A single tyrosine is the only aromatic residue in this site, a helical surface lined mostly with charged and polar side chains. The target is a coiled coil domain-containing protein from Gammaproteobacteria, possibly one domain of it, and the binder is a nanobody. All structures and outcomes here are computed, not measured.

Target sequence: MSKKQAYEKKLQAQLDEWNADIDKLKAKADAATADKQLEYYKKIEELQSMQDNANKKLTELKKAGDDAWEDIKVGIDSAWDSLGSAFKSATSRFK

Starting nanobody: QVQLVETGGGSVQAGDSLTLSCAASERITDSYILGWYRQVPGKEREPVAALYVRRDKTNYADSVEGRFTISRDNAKNTMYLRMSSLKPEDTAVYYCAAWLFDPETGEYEYWGQGTQVTVSS

This is the structural model for those sequences.
Amino acid sequence: MSKKQAYEKKLQAQLDEWNADIDKLKAKADAATADKQLEYYKKIEELQSMQDNANKKLTELKKAGDDAWEDIKVGIDSAWDSLGSAFKSATSRFK
Amino acid sequence: QVQLVETGGGSVQAGDSLTLSCAASERITDSYILGWYRQVPGKEREPVAALYVRRDKTNYADSVEGRFTISRDNAKNTMYLRMSSLKPEDTAVYYCAAWLFDPETGEYEYWGQGTQVTVSS
Repeated sequence: MSKKQAYEKKLQAQLDEWNADIDKLKAKADAATADKQLEYYKKIEELQSMQDNANKKLTELKKAGDDAWEDIKVGIDSAWDSLGSAFKSATSRFK
Repeated sequence: QVQLVETGGGSVQAGDSLTLSCAASERITDSYILGWYRQVPGKEREPVAALYVRRDKTNYADSVEGRFTISRDNAKNTMYLRMSSLKPEDTAVYYCAAWLFDPETGEYEYWGQGTQVTVSS
């Protein structure tokens, strides 16, 4: 397995984990009182929009050649770091 | 930049129905949260209804639950608030709103100019 393929698998595994965890956050939002639901649904939409962006970046990574993929790695790492931080924030706020 | 324009306001009698429309200047994608708010002079603007487009979920203020319905028509790029069993307490200026989060540029919130709804006893 190449370094690129190993990186791709790591990124995909993180996305899959977050996808499962978003379902839990949706259930908590659906159970929340009406006055909290807008805040929770906005946070869920932020997470899903960031996941859409992350999936686009993963597609770009898969298309990149073995010589070029490291040029885009910084932007991908940044996107995954942001998504991880947003997930931590949402988990803390949804009680 | 999205512009929102409300139409359909007016004066009606208690018990009547009325439908408000909100036309958007740009395509409403799945990432939007759409809403209707209302304001009585001297009071804070309050939420009435919300539509979470991606999830196809709606949320209503307790005071309008069962009487009001938010919806949208993708082909016309328009959202609606159908109001039935209107009460004098529903008299207000009604605003449509749209909220969007872009991972690259941040959060956006758009408001219409408002349309008056007056419900007489």

The tyrosine is the target's Y41. Numbering is sequential along each chain and follows no antibody scheme. Mutations are always in the binder, and each mutant is compared with its parent, the best design so far.

## Mutant 1: R55K

In CDR2, R55 forms a salt bridge with target D30, packs against and hydrogen bonds to Y41, and rests on the like-charged K26. The mutant's predicted interface is worse than the parent's. K55 retains only the contact with K26. Lysine probably keeps the repulsion while giving up the interactions that compensated for it.

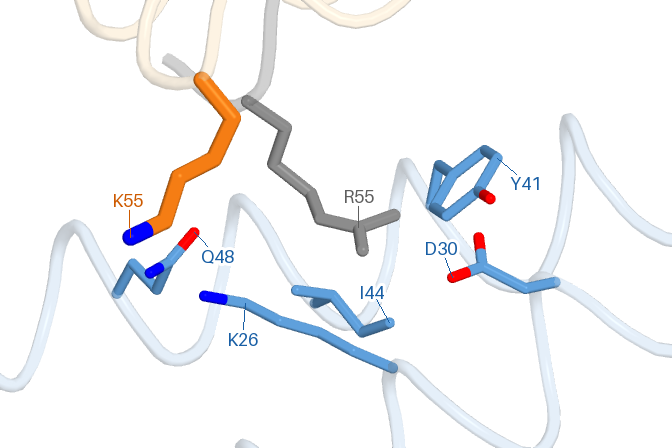
R55K near target K26, D30 and Y41, with the old side chain gray, the new one orange and target residues blue. These views use one predicted model apiece and draw its polar contacts as dashes; the text follows the consensus of the predictions, so the two can differ.

## Mutant 2: S31N+I33V+R55L

In CDR1, S31 grazes target E45 and S49, and I33 lies against Y41 and K42; R55 sits between K26, D30 and Y41. This binder is predicted to engage the target more tightly and becomes the parent.

N31 remains peripheral, V33 meets E45, and L55 packs against Y41 and I44. Binder P47 now reaches L38, while Y52 and N59 hydrogen bond to the target backbone at L38 and A34. Replacing a repelled charge with hydrophobic packing plausibly helps, though no mutation is isolated here.

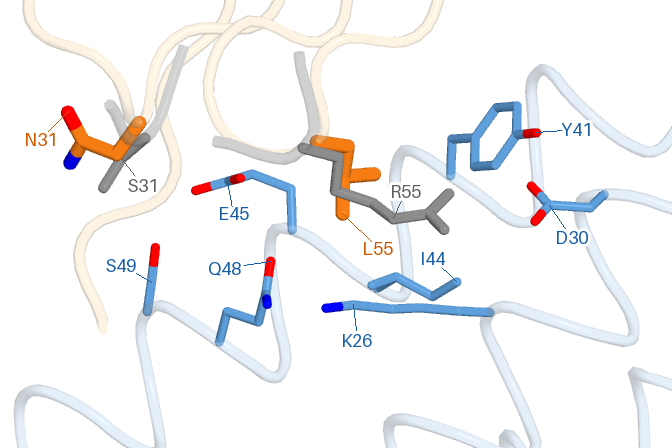
R55L and S31N with target K26, Y41, I44, E45 and S49.

## Mutant 3: R54M+K57T+F101I

R54 forms salt bridges with target E45 and D52 and contacts Q48 and S49. Binder K57 pairs with target D30 and leans on Y41, while F101 in CDR3 covers E46 and M50. The mutations make predicted binding far worse, and no reliable complex emerges. Removing two positive charges from an acidic surface is a likely cause, but the lost aromatic ring may also matter.

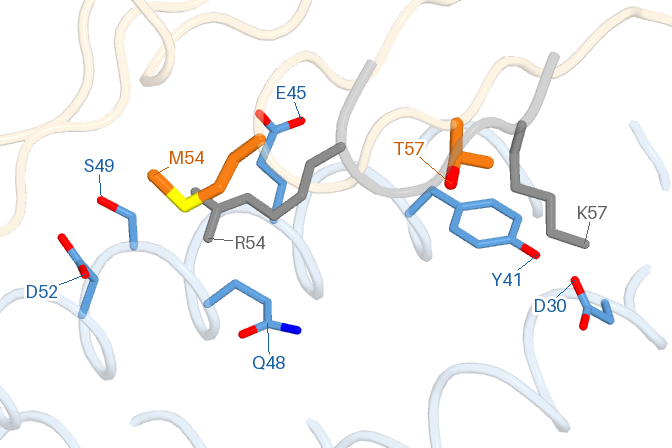
R54M and K57T with target D30, Y41, E45 and D52.

## Mutant 4: P103Y

P103 in CDR3 nestles against target S49, M50 and N53. The modelled interface is far worse than the parent's.

Y103 still touches M50 and N53, but binder F101 trades M50 for packing and a backbone hydrogen bond at S49. R54 loses its hydrogen bond to S49, and E104 its salt bridge with the target's K57. Proline's compact, rigid ring probably holds the loop in a shape that tyrosine disturbs.

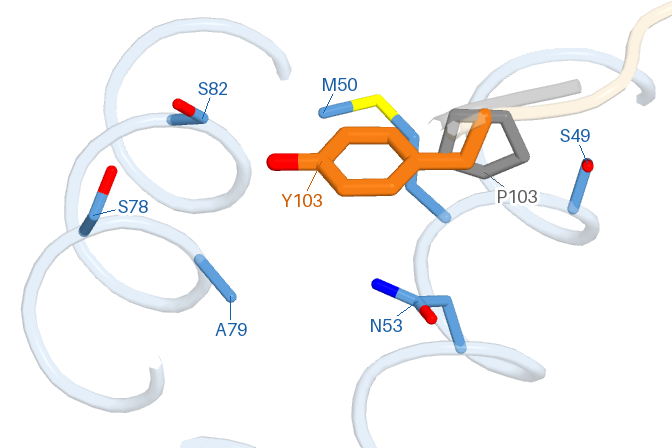
P103Y with target S49, M50 and N53.

## Mutant 5: P103A+E104H+E107D

Next to P103 and its patch around target M50, E104 contacts N53 and pairs with the target's K57. E107 lies near the like-charged E46. This binder is expected to hold the target far less tightly. Its placement is too uncertain to read contacts from; a loop loosened by losing proline is one possible explanation.

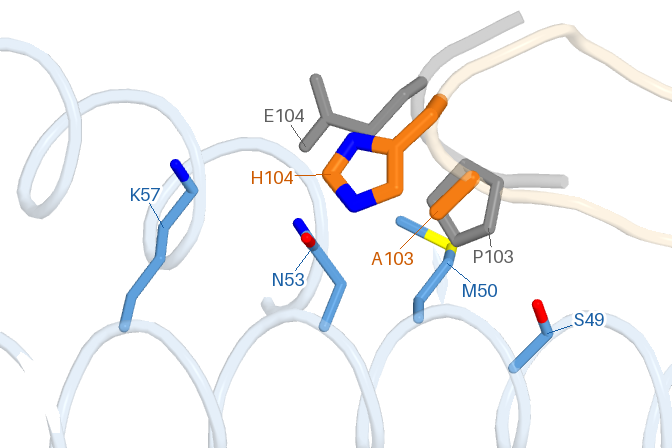
P103A and E104H with target S49, M50, N53 and K57.

## Mutant 6: N31S

N31 only brushes target E45 and S49. Restoring serine leaves predicted binding about the same, and the parent stays. S31 just skims E45, which suggests that the earlier gain came from I33V, R55L or both.

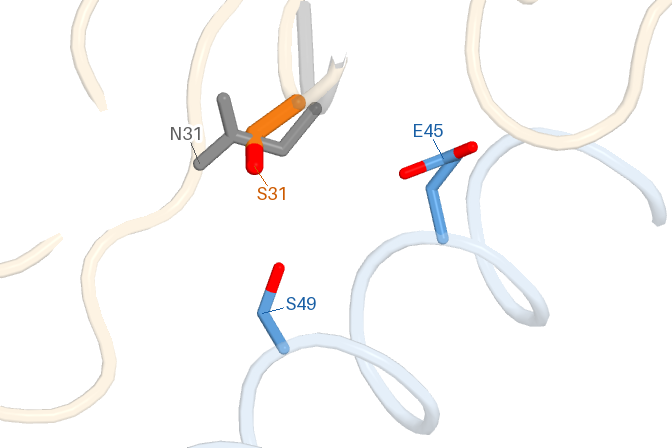
N31S with target E45 and S49.

## Mutant 7: R54Y+L55F+F101W

R54 bridges target E45 and D52, L55 packs against Y41 and I44, and F101 lies over E46 and M50. The computed interface is far worse than the parent's, with no dependable binding position. The new rings may crowd the helix, and tyrosine cannot replace arginine's charge.

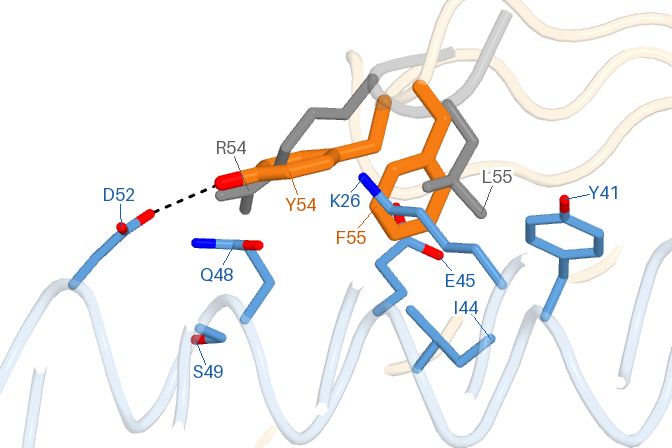
L55F and R54Y with target Y41, I44, E45 and D52.

## Mutant 8: Y52V+D56G+E104D+Y108H

Y52 packs against target L38, Y41 and K42 and hydrogen bonds to the L38 backbone. E104 engages target N53 and K57, while D56 and Y108 make no lasting contact. The mutant is predicted to engage the target more tightly and becomes the parent.

V52 keeps only Y41, and G56, D104 and H108 have no steady partners. Binder V33 gains K42, A50 gains L38 and L55 gains K26, while the P47–L38, R54–S49 and L55–I44 contacts disappear. A smaller residue at 52 may let its neighbors settle against the helix, but the credit belongs to the set.

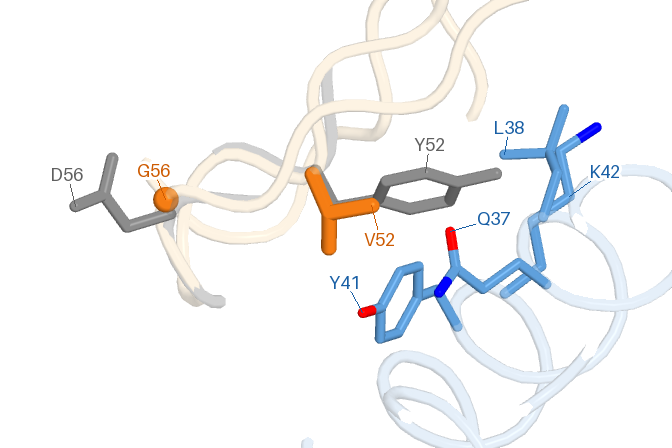
Y52V and D56G with target Q37, L38, Y41 and K42.

## Mutant 9: R54G+F101R+P103I

R54 holds target E45 and D52, while F101 and P103 flank M50. These mutations make predicted binding far worse, and the model cannot place the binder with confidence. Losing the salt bridges and altering the hydrophobic loop tip together probably leaves this end of the site unanchored.

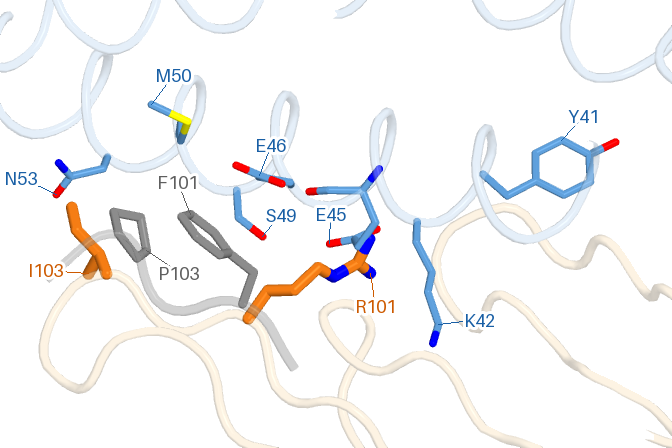
F101R and P103I laid onto the parent's pose, with target E46, S49, M50 and N53.

## Mutant 10: D30W+N31E+V52P

Binder D30 and N31 lie at the rim near target E45, and V52 rests on Y41. The predicted interface is about equal to that of the parent, which is retained.

W30 and E31 remain marginal, and P52 still meets Y41. Small gains, including a salt bridge from binder E109 to K42, accompany the loss of K57's packing on Y41 and P103's on M50. The rim appears permissive, and proline seems compact enough to stand in for valine.

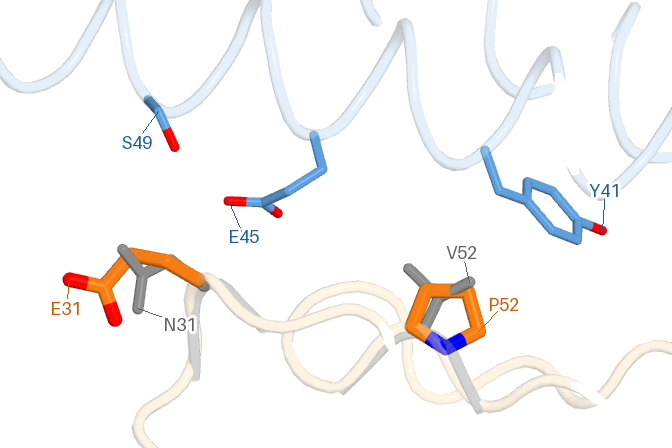
N31E and V52P with target Y41, E45 and S49.

## Mutant 11: R54L

R54 reaches across target Q48 to pair with E45 and D52. With leucine there, the binder is predicted to engage the target far less tightly.

L54 merely packs against E45. Binder L55 regains I44 and E107 is no longer close to E46, but neither compensates. This single mutation points to arginine's charge and reach as central, and fits the poor showing of the earlier mutants lacking it.

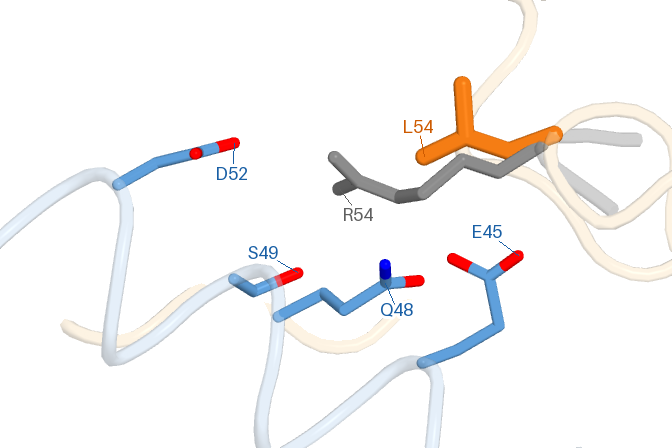
R54L with target E45, Q48, S49 and D52.

## Mutant 12: N31D+V33Q+F101R+P103L

N31 is at the rim, V33 packs against target K42 and E45, and F101 and P103 cover the M50 patch. The combination makes expected binding far worse and yields no trustworthy complex. Polar side chains at 33 and 101 may spoil close packing, though the other mutations could contribute.

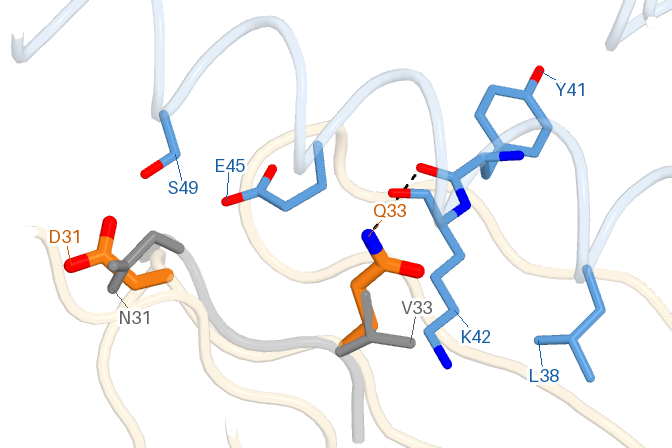
V33Q and N31D with target Y41, K42, E45 and S49.

## Mutant 13: V33H

V33 tucks against target K42 and E45. The predicted interface is far worse than the parent's, and no convincing pose is found. Since both isoleucine and valine can be accommodated, the space probably suits an aliphatic side chain better than a broad, polar ring.

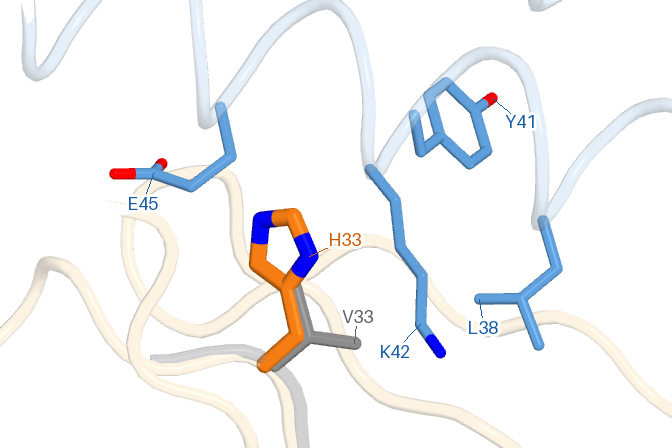
V33H laid onto the parent's pose, with target L38, Y41, K42 and E45.

## Mutant 14: A50V+R54V+N59T

A50 touches target L38, R54 pairs with E45 and D52, and N59 hydrogen bonds to Q37 and the A34 backbone. This binder is predicted to engage far less tightly, with no settled position on the target. Losing R54 could be enough, so little can be inferred about 50 or 59.

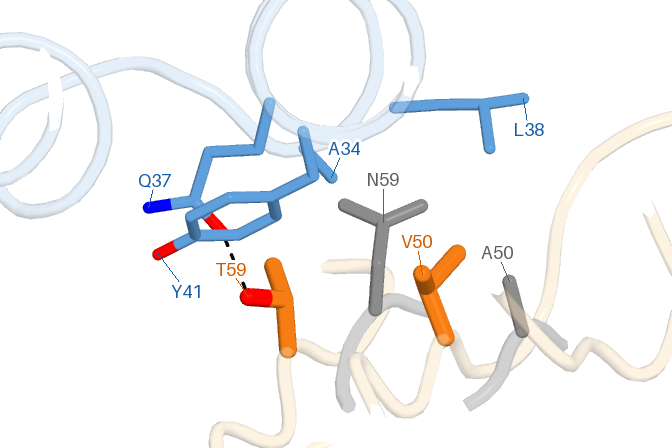
N59T and A50V with target A34, Q37, L38 and Y41.

## Mutant 15: L55F+N59G+F101V+E109D

L55 rests on target K26 and Y41, N59 bonds to A34 and Q37, F101 covers E46 and M50, and E109 grazes K42. The mutations make computed binding far worse.

F55 extends its packing to I44 and E45, but G59 loses the hydrogen bonds, V101 leaves M50, and D109 has no steady partner. Binder W99 also comes off K42 and E45, and V33 off E45. Extra packing in CDR2 apparently cannot offset losses at both ends of the site.

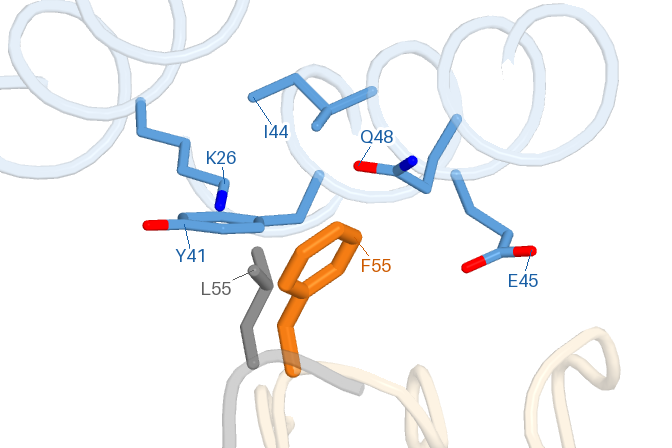
L55F with target K26, Y41, I44 and E45.

## Mutant 16: V53A

V53 in CDR2 has no stable contact with the target. The predicted interface roughly equals the parent's, and the mutation is not kept. A53 makes no steady contact either, which likely explains the tolerance. Binder R54 and L55 add packing on E45 and I44, while P103 loses M50.

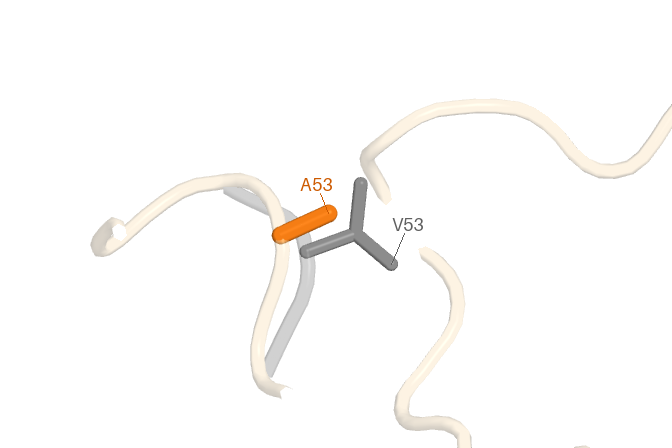
V53A, with no target residue close enough to be drawn.

## Mutant 17: D30Q+V33I+V52R+L55F

Binder D30 skims target E45, V33 contacts K42 and E45, V52 meets Y41, and L55 lies on K26 and Y41. The mutant is modelled as engaging the target far less tightly.

Q30 stays marginal, I33 packs against Y41 and K42, and R52 keeps Y41, but F55 only brushes K26 and Q48. Binder A50, N59 and P103 lose L38, A34 and M50, despite gains by W99 and E109. Several enlarged side chains around Y41 may together push the binder out of position.

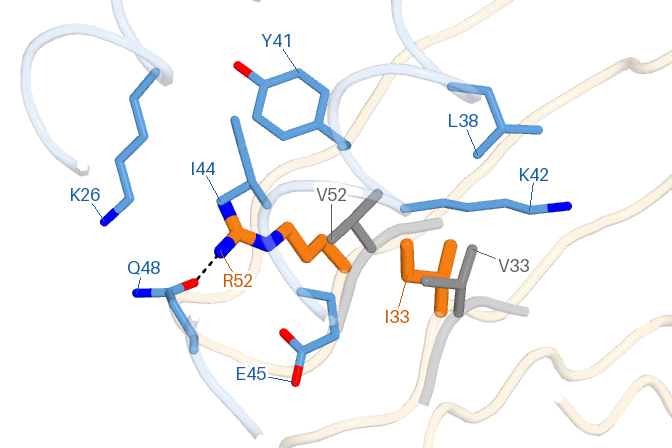
V33I and V52R with target L38, Y41, K42 and E45.

## Mutant 18: L100T

L100 lies in CDR3 between W99 and F101, without steady target contact. Threonine makes predicted binding better, and the mutation is kept. T100 has no steady contact either, and V33 loses E45, so the contacts do not explain the gain. An effect on loop shape is possible.

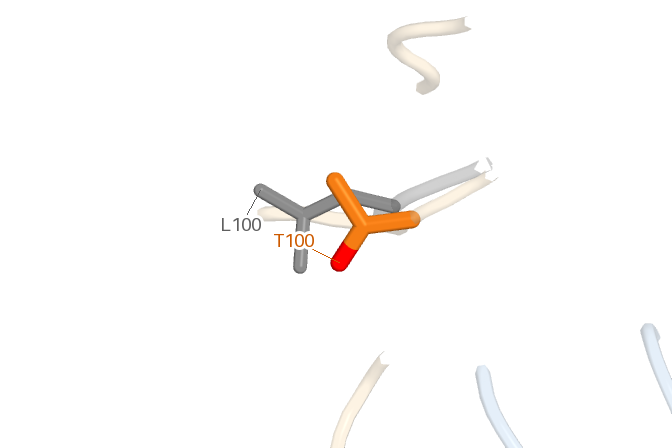
L100T, with no target residue close enough to be drawn.

## The final design

The best design carries S31N+I33V+Y52V+R55L+D56G+L100T+E104D+Y108H. Its predicted interface is far better than the starting one and is modelled with confidence.

Final nanobody: QVQLVETGGGSVQAGDSLTLSCAASERITDNYVLGWYRQVPGKEREPVAALVVRLGKTNYADSVEGRFTISRDNAKNTMYLRMSSLKPEDTAVYYCAAWTFDPDTGEHEYWGQGTQVTVSS

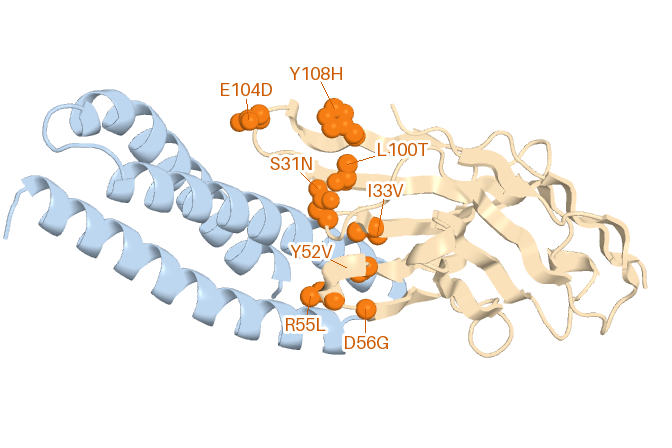
The final complex, with the target pale blue, the binder pale orange and side chains that differ from the start as orange spheres.

## What this target wants

The predictions favor arginine at binder position 54, spanning target E45 and D52; every mutant without it fares far worse. Around target L38, Y41 and K42 they favor compact nonpolar side chains: V33, A50, valine or proline at 52, and L55. Binder K57 and N59 supply a salt bridge to target D30 and hydrogen bonds to A34 and Q37, though neither is tested alone.

In CDR3, the favored arrangement has W99 on target K42 and E45, with F101 and P103 around M50. Every mutant that replaces F101 or P103 is predicted to bind far worse, but only P103Y isolates the effect. Threonine is preferred to leucine at 100, while binder positions 30, 31 and 53 appear tolerant.

The predictions argue against an uncharged residue at 54, lysine at 55 beside target K26, histidine at 33, tyrosine at 103, and enlarging several side chains around Y41 at once.